# Side-chain replacements in a nanobody designed against a YheU family protein

The target was a YheU family protein from Gammaproteobacteria, with the sequence: MGQLNIPWQELSKDALDGVIQEFVTREGTEYGALEVSMADKCHQVRQQLERGEALITFDESTQSCSIVPVG

The binder was a nanobody (VHH), with the starting sequence: QVQLVESGGGMVQPGGSLRLSCAASGFTSDDYLESWVRRAPGKGPEWVSVIGSRRGYISYADSVEGRFTISRDNAKNTLYLQMNSLKPEDTALYYCARSEFGSSGRARYYWGQGTQVTVSS

Predicted complex (target, then binder):
């Protein structure tokens, strides 16, 4: 599959926050009380990116980003 | 109106070199990535390289690293791909692409029409 790895460092703060929130929202549809849990999830994802434990990938067909673990 | 126009493709022998250009016009966002994507016969699109607008981070596909160099001339609003040590498997239609990001977490994505690179004896 031709997914693009996006260096998280190139995104502005607002863009990075948007990517993380959109991704966590997609994965979090099964959660109940969401706002605190979503904030914790976003923080975890941001830390994973900053530590090099995850990558942002872009799928041109859906025009959306995913965050995947470094294998 | 936004536009990406690729040029510089052609036929070369294995081991040869080409330099692709992509002229961008009409874009107003400062928060974007520009990339080269190729589509070889019988294969889907493959990301080749990307360069960021803000800090200039560069990434390459493993298949081209060490042989291809992405660069940008901001004064000319033009993206380049220097391709060296070309192989028959580099034969493809090469597109430049631009991904513009905002706070929504979704990107606007633009393609040019592509320029053909053919590497054969």
């Amino acid at each position: 599959m031709g997914q693009l790895n996006i260096p998280w460092q190139e995104l502005s703060k607002d863009a990075l926050d948007g990517v993380i929130q959109e991704f966590v929202t997609r994965e979090g549809t099964e959660y109940g009380a969401l706002e605190v849990s979503m904030a914790d999830k976003c923080h975890q994802v941001r830390q994973q990116l900053e530590r090099g434990e995850a990558l942002i990938t872009f799928d041109e067909s859906t025009q959306s980003c995913s965050i995947v673990p470094v294998g | 109106q936004v536009q990406l126009v690729e040029s510089g493709g052609g036929m070369v022998q294995p081991g040869g070199s080409l330099r692709l250009s992509c002229a961008a016009s009409g874009f107003t966002s400062d928060d974007y990535l520009e990339s080269w994507v190729r589509r070889a016969p019988g294969k889907g699109p493959e990301w080749v390289s990307v360069i960021g607008s803000r800090r200039g981070y560069i990434s390459y596909a493993d298949s081209v690293e060490g042989r291809f160099t992405i660069s940008r001339d901001n004064a000319k609003n033009t993206l380049y791909l220097q391709m060296n040590s070309l192989k028959p498997e580099d034969t493809a239609l090469y597109y430049c692409a631009r991904s513009e990001f905002g706070s929504s977490g979704r990107a606007r994505y633009y393609w040019g029409q592509g320029t053909q690179v053919t590497v054969s004896s």

The site comprised the target's N-terminal stretch from M1 to P7, a largely helical region between Q9 and E22, and strand residues F58, Q63 and C65, with E60 in a loop. Numbering is sequential along each chain and follows no antibody scheme. All structures and effects on binding were computed rather than measured, and reflect a model's judgement of the interface. Each candidate was made from the best design so far and compared with it.

1. With G105->A in CDR3, computed binding went down. The glycine had lain in light contact with target G18, V19 and E22, and the alanine variant could not be placed on the target with confidence. Even a methyl group may have crowded the helix or altered a turn suited to glycine.

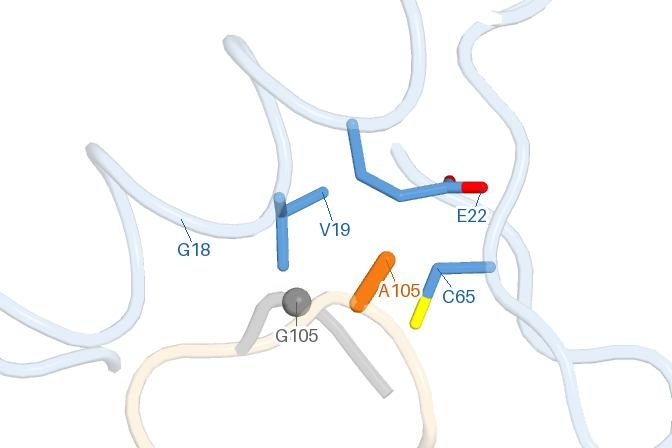
G105->A is shown with target G18, V19, E22 and C65; in the close-ups, old side chains are gray, new ones orange and target residues blue. Throughout, dashed lines are the polar contacts of just the one model drawn; only those that persist from model to model count as bonds in the text.

2. G105->Y was also disfavored by the calculation. An aromatic ring offered far more surface to the target helix than glycine had, but no reliable binding geometry emerged. The starting design remained the best so far.

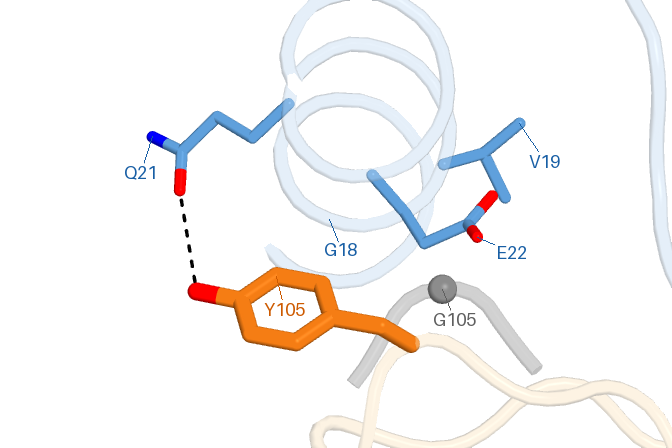
G105->Y is shown beside target G18, V19, Q21 and E22.

3. R106->Q in CDR3 was predicted to be harmless, though no better, and was not kept. The arginine had formed a salt bridge with target E22, whereas the neutral glutamine found no lasting partner. New packing of binder D31 against target S12, and of binder S103 against target D14, may have offset the lost charge pair.

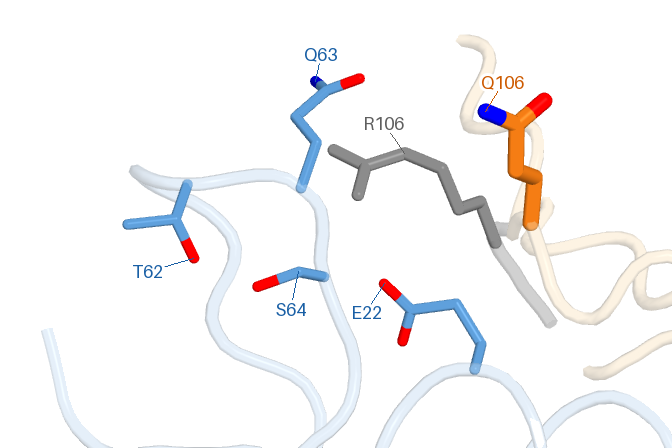
R106->Q is shown with target E22, T62, Q63 and S64.

4. S99->L in CDR3 produced a large predicted gain. The small, polar serine had only grazed target F58, while leucine packed against it. A longer aliphatic side chain suits a phenyl ring, and shielding that nonpolar surface from water was the likely benefit. This candidate became the best design so far.

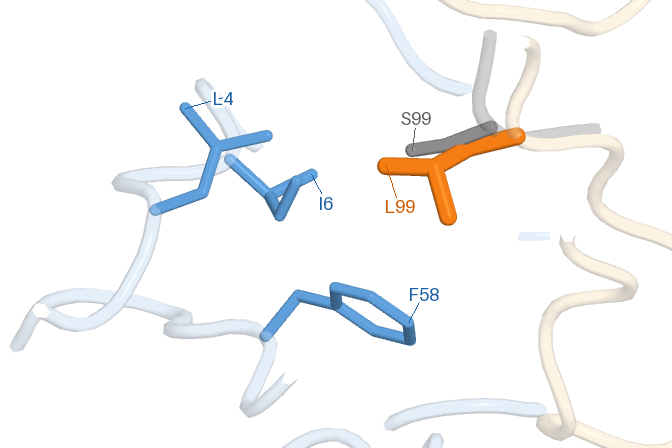
S99->L is shown with target L4, I6 and F58.

5. After L33->F in CDR1, computed binding was about the same. Phenylalanine kept the leucine's contacts with target I6 and E10 and extended to P7 and L11, while binder F101 gained contact with target V19 and C65. The wider contact brought no clear advantage, and L33 was retained.

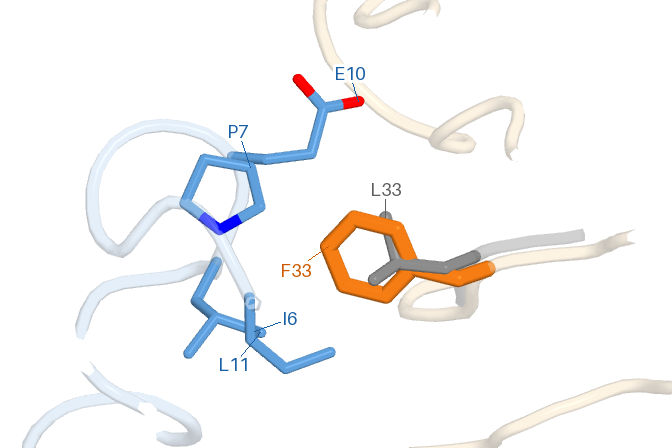
L33->F is shown among target I6, P7, E10 and L11.

6. F101->N in CDR3 made the nanobody far less likely to bind, by the model. The phenyl ring had rested on target I6 and L11, and without it the complex could not be modelled confidently. A short, polar amide was presumably a poor cover for these hydrophobic side chains, and F101 stayed.

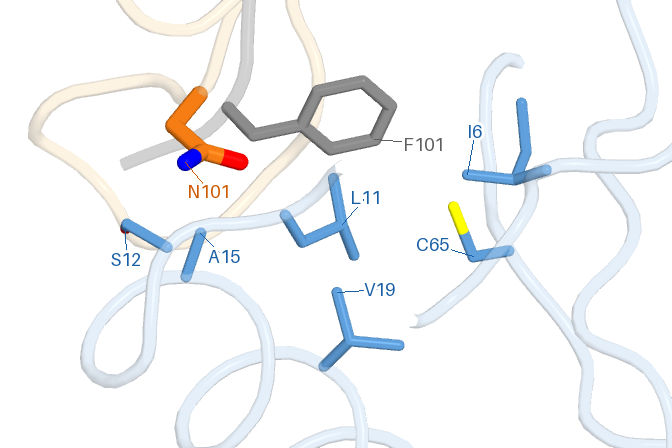
F101->N is overlaid on the earlier design's pose, near target I6, L11, V19 and C65.

7. G52->N in CDR2 caused a large predicted loss and was dropped. The glycine had only brushed target E10, yet the variant had no dependable placement. Position 52 immediately preceded the binder segment whose backbone hydrogen-bonded to E10, so a side chain there may have obstructed the glutamate or reshaped the loop.

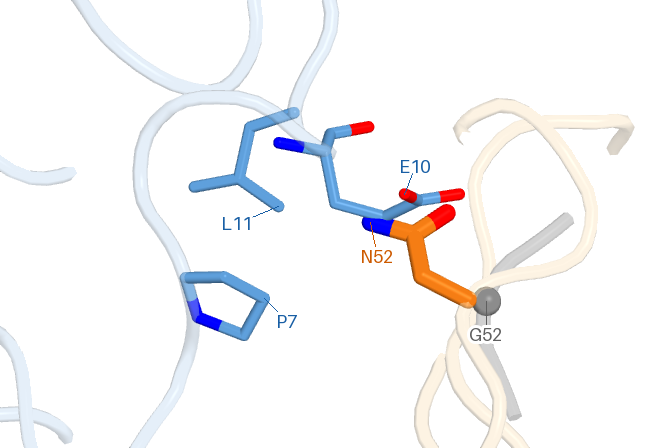
G52->N is overlaid on the earlier design's pose, with target P7, E10 and L11.

8. The calculation disfavored D31->M + G105->H, and neither was kept. In CDR1, the aspartate's hydrogen bonds to target S12 gave way to methionine packing against L11, S12 and A15, while the histidine settled against target G18 and E22. Among other shifts, binder A107 lost contact with target F58. Either the missing hydrogen bonds or the added bulk at 105 could have been responsible.

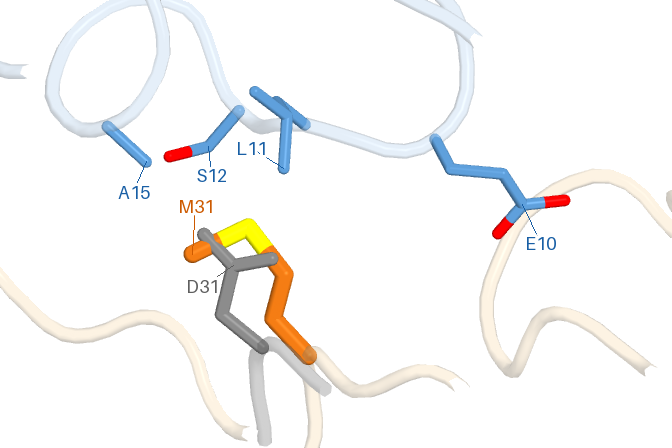
D31->M is shown with target E10, L11, S12 and A15.

9. Computed binding fell sharply with F101->P, which was set aside. The aromatic ring that had covered target I6 and L11 was again removed, and again no trustworthy complex resulted. Proline also constrains the backbone, but the similar outcome with asparagine pointed to the missing ring as the shared cause.

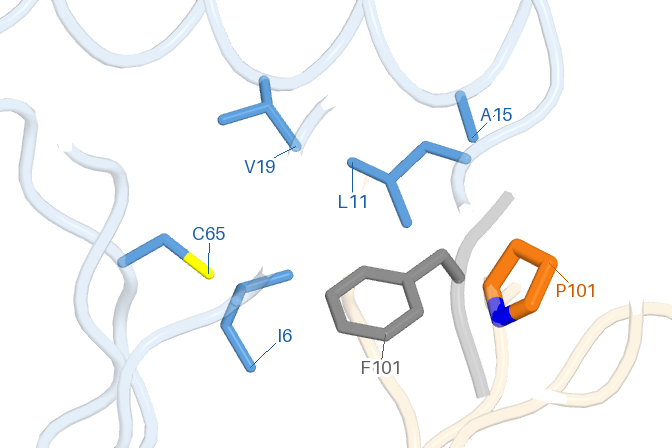
F101->P is overlaid on the earlier design's pose, near target I6, L11, A15 and V19.

10. S53->H + Y57->K in CDR2 was predicted to be harmful and was not carried forward. Position 53 lost its backbone hydrogen bond to target E10. Lysine preserved the tyrosine's contacts with target P7 and E10 and added Q9, although a flexible chain may cover a proline less well than a ring does. Framework W47 also lost a hydrogen bond to the backbone of target G2. The cost could not be assigned to either replacement alone.

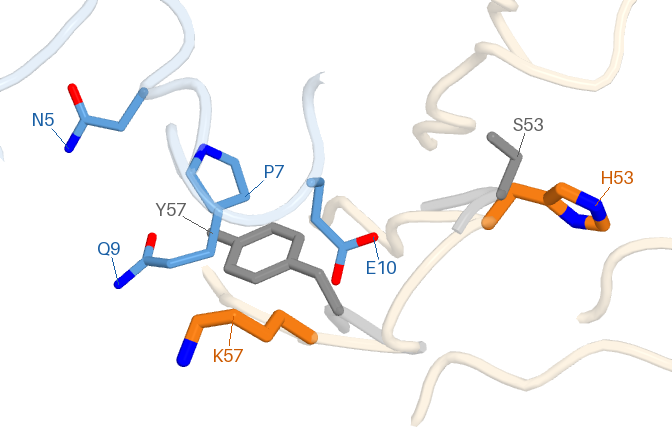
S53->H + Y57->K is shown with target N5, P7, Q9 and E10.

11. With Y109->L in CDR3, computed binding went up. Tyrosine had lain across target F58, E60 and Q63, whereas leucine packed against F58 alone. Elsewhere, binder D31 gained contact with target A15, and binder R55 with target E10. A compact nonpolar side chain may have fitted the phenyl ring without crowding its polar neighbors. L109 joined L99 in the best design so far.

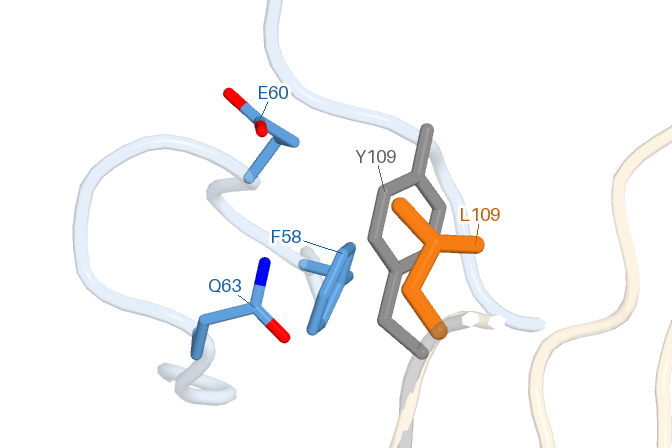
Y109->L is shown beside target F58, E60 and Q63.

12. R54->K + L99->I made little predicted difference and was not adopted. Lysine kept most of the arginine's contacts with target E10 and S12, losing a hydrogen bond to the E10 backbone. Isoleucine still packed against target F58, and binder L109 gained contact with target Q63. Both replacements conserved the chemistry of their positions, which probably explained the tolerance.

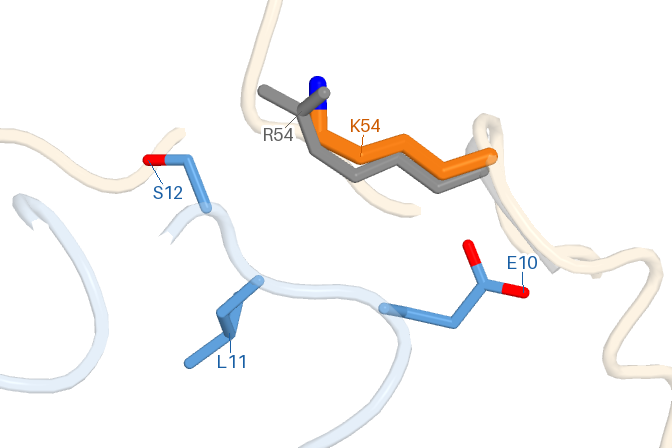
R54->K is shown with target E10, L11 and S12.

13. D31->S + L99->P gave a predicted loss, so D31 and L99 stayed. Serine kept the hydrogen bond to the backbone of target S12 but not that to its side chain. Proline only skimmed target L4 and F58, and CDR2 lost hydrogen bonds to the target backbone at Q9 and E10. Poorer coverage of F58 would agree with the earlier behavior of serine at 99, although this pair did not isolate it.

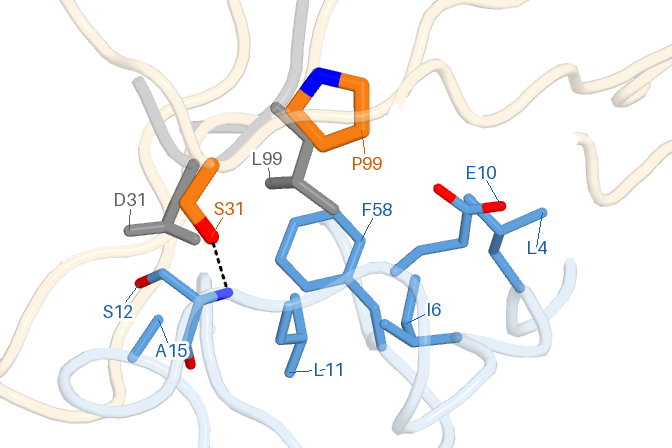
D31->S + L99->P is shown with target residues including L4, S12 and F58.

14. L33->F, now in the design carrying L109, again left computed binding essentially unchanged. The ring added target P7 to the contacts with I6 and E10, and binder F101 once more reached target V19 and C65. The position seemed to accept either hydrophobic residue, and leucine was kept.

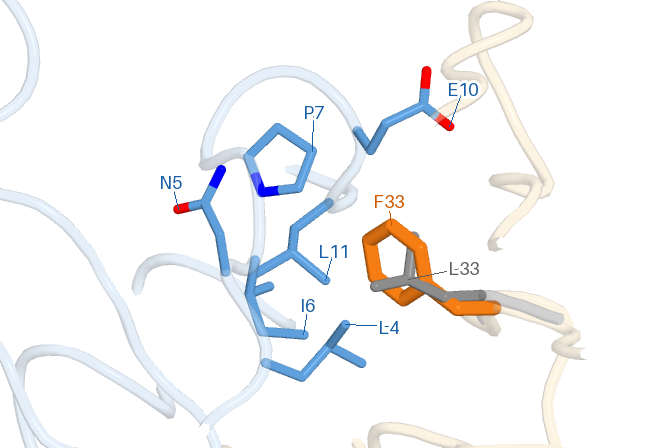
L33->F is shown with target residues including I6, P7, E10 and L11.

15. V50->W + L99->W was strongly disfavored by the calculation and was discarded. V50 in CDR2 had packed against target L4, and L99 against target F58, but with both enlarged the model found no convincing arrangement. One or both indole rings probably exceeded the space available.

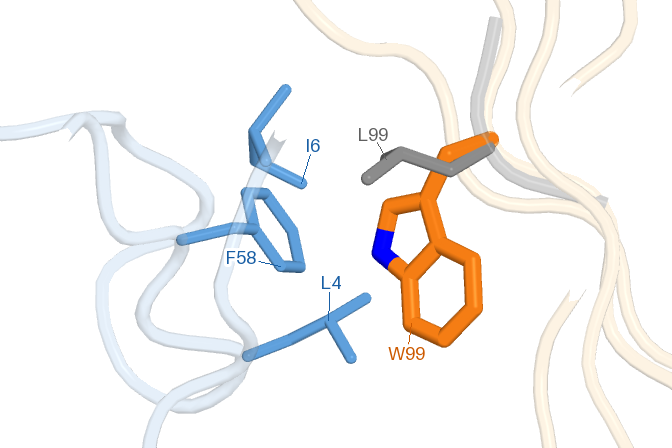
L99->W is overlaid on the earlier design's pose, with target L4, I6 and F58.

16. G102->S + A107->P in CDR3 made the nanobody more likely to bind, by the model. Position 102 remained peripheral, with serine lightly touching target D14 as well as A15. Proline kept the alanine's contact with target F58 and added C65, while binder R106 packed against target E22 and regained its salt bridge. Proline may have supplied nonpolar surface and steadied the loop, but its share could not be separated from the serine's. Both entered the best design so far.

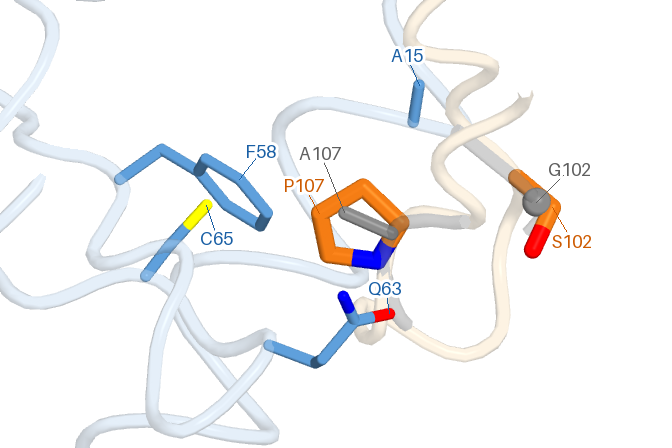
G102->S + A107->P is shown with target A15, F58, Q63 and C65.

17. G56->H in CDR2 was neutral in the calculation and was not retained. Both residues hydrogen-bonded to target E10 through the binder backbone, which probably explained why adding this side chain mattered little.

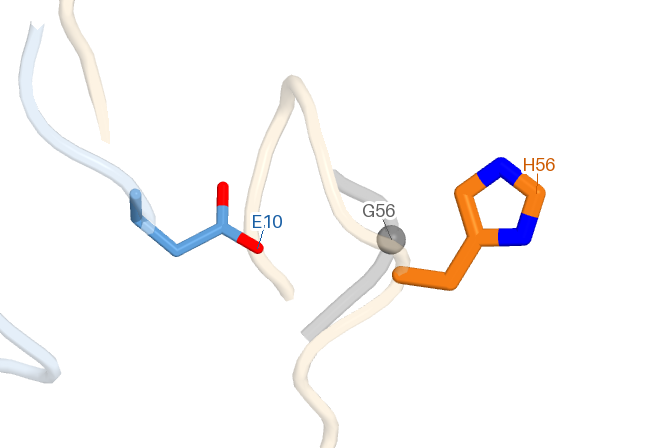
G56->H is shown beside target E10.

18. R55->G in CDR2 brought no clear predicted gain or loss. The arginine had contacted target Q9 and formed a backbone hydrogen bond to E10, whereas glycine held no persistent contact. Binder S53 and R54 also lost their backbone hydrogen bonds to E10, while binder L33 gained contact with target P7. The contacts did not explain why these losses cost so little, and R55 was kept.

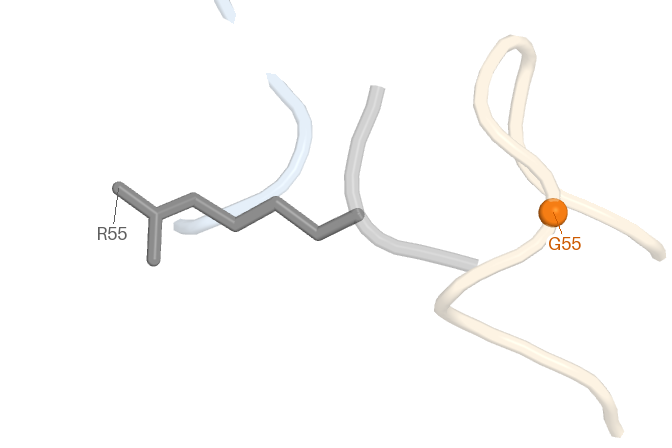
R55->G is shown with the old binder overlaid on the new pose and no target residue near enough to draw.

The best design overall was candidate 16, which carried S99->L + G102->S + A107->P + Y109->L. It had a confidently modelled interface and was predicted to be far more likely to bind than the starting design.

Its sequence was: QVQLVESGGGMVQPGGSLRLSCAASGFTSDDYLESWVRRAPGKGPEWVSVIGSRRGYISYADSVEGRFTISRDNAKNTLYLQMNSLKPEDTALYYCARLEFSSSGRPRLYWGQGTQVTVSS

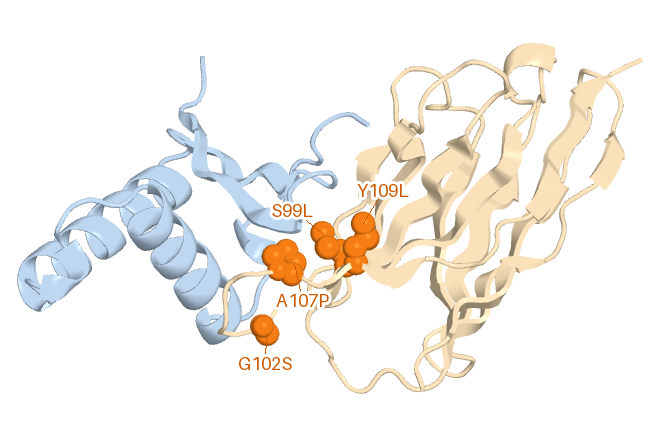
The final complex is shown with the target pale blue, the binder pale orange and the side chains that differ from the start as orange spheres.

Taken together, the predictions favored a binder that covered the target's hydrophobic residues with well-sized CDR3 side chains. Around target F58, this meant leucine or probably isoleucine at binder position 99, leucine over tyrosine at 109, and proline at 107, which was tested only together with serine at 102. Target I6 and L11 were best served by phenylalanine at binder position 101, with either leucine or phenylalanine at 33. Framework V37, P45, W47 and W111 completed the nonpolar contact around target M1.

On the polar side, the favored design hydrogen-bonded to target S12 through D31, held target E10 with the CDR2 backbone from 53 to 57, and paired R106 with target E22. Binder positions 54, 55, 56 and 106 each tolerated the replacement tried, so a visible polar contact was not necessarily a required one. The predictions favored keeping glycine at 52 and 105, and avoiding serine at 99 or loss of the ring at 101. On the weaker evidence of paired replacements, they also favored keeping D31, S53 and Y57, and avoiding proline at 99 and tryptophan at 50 and 99.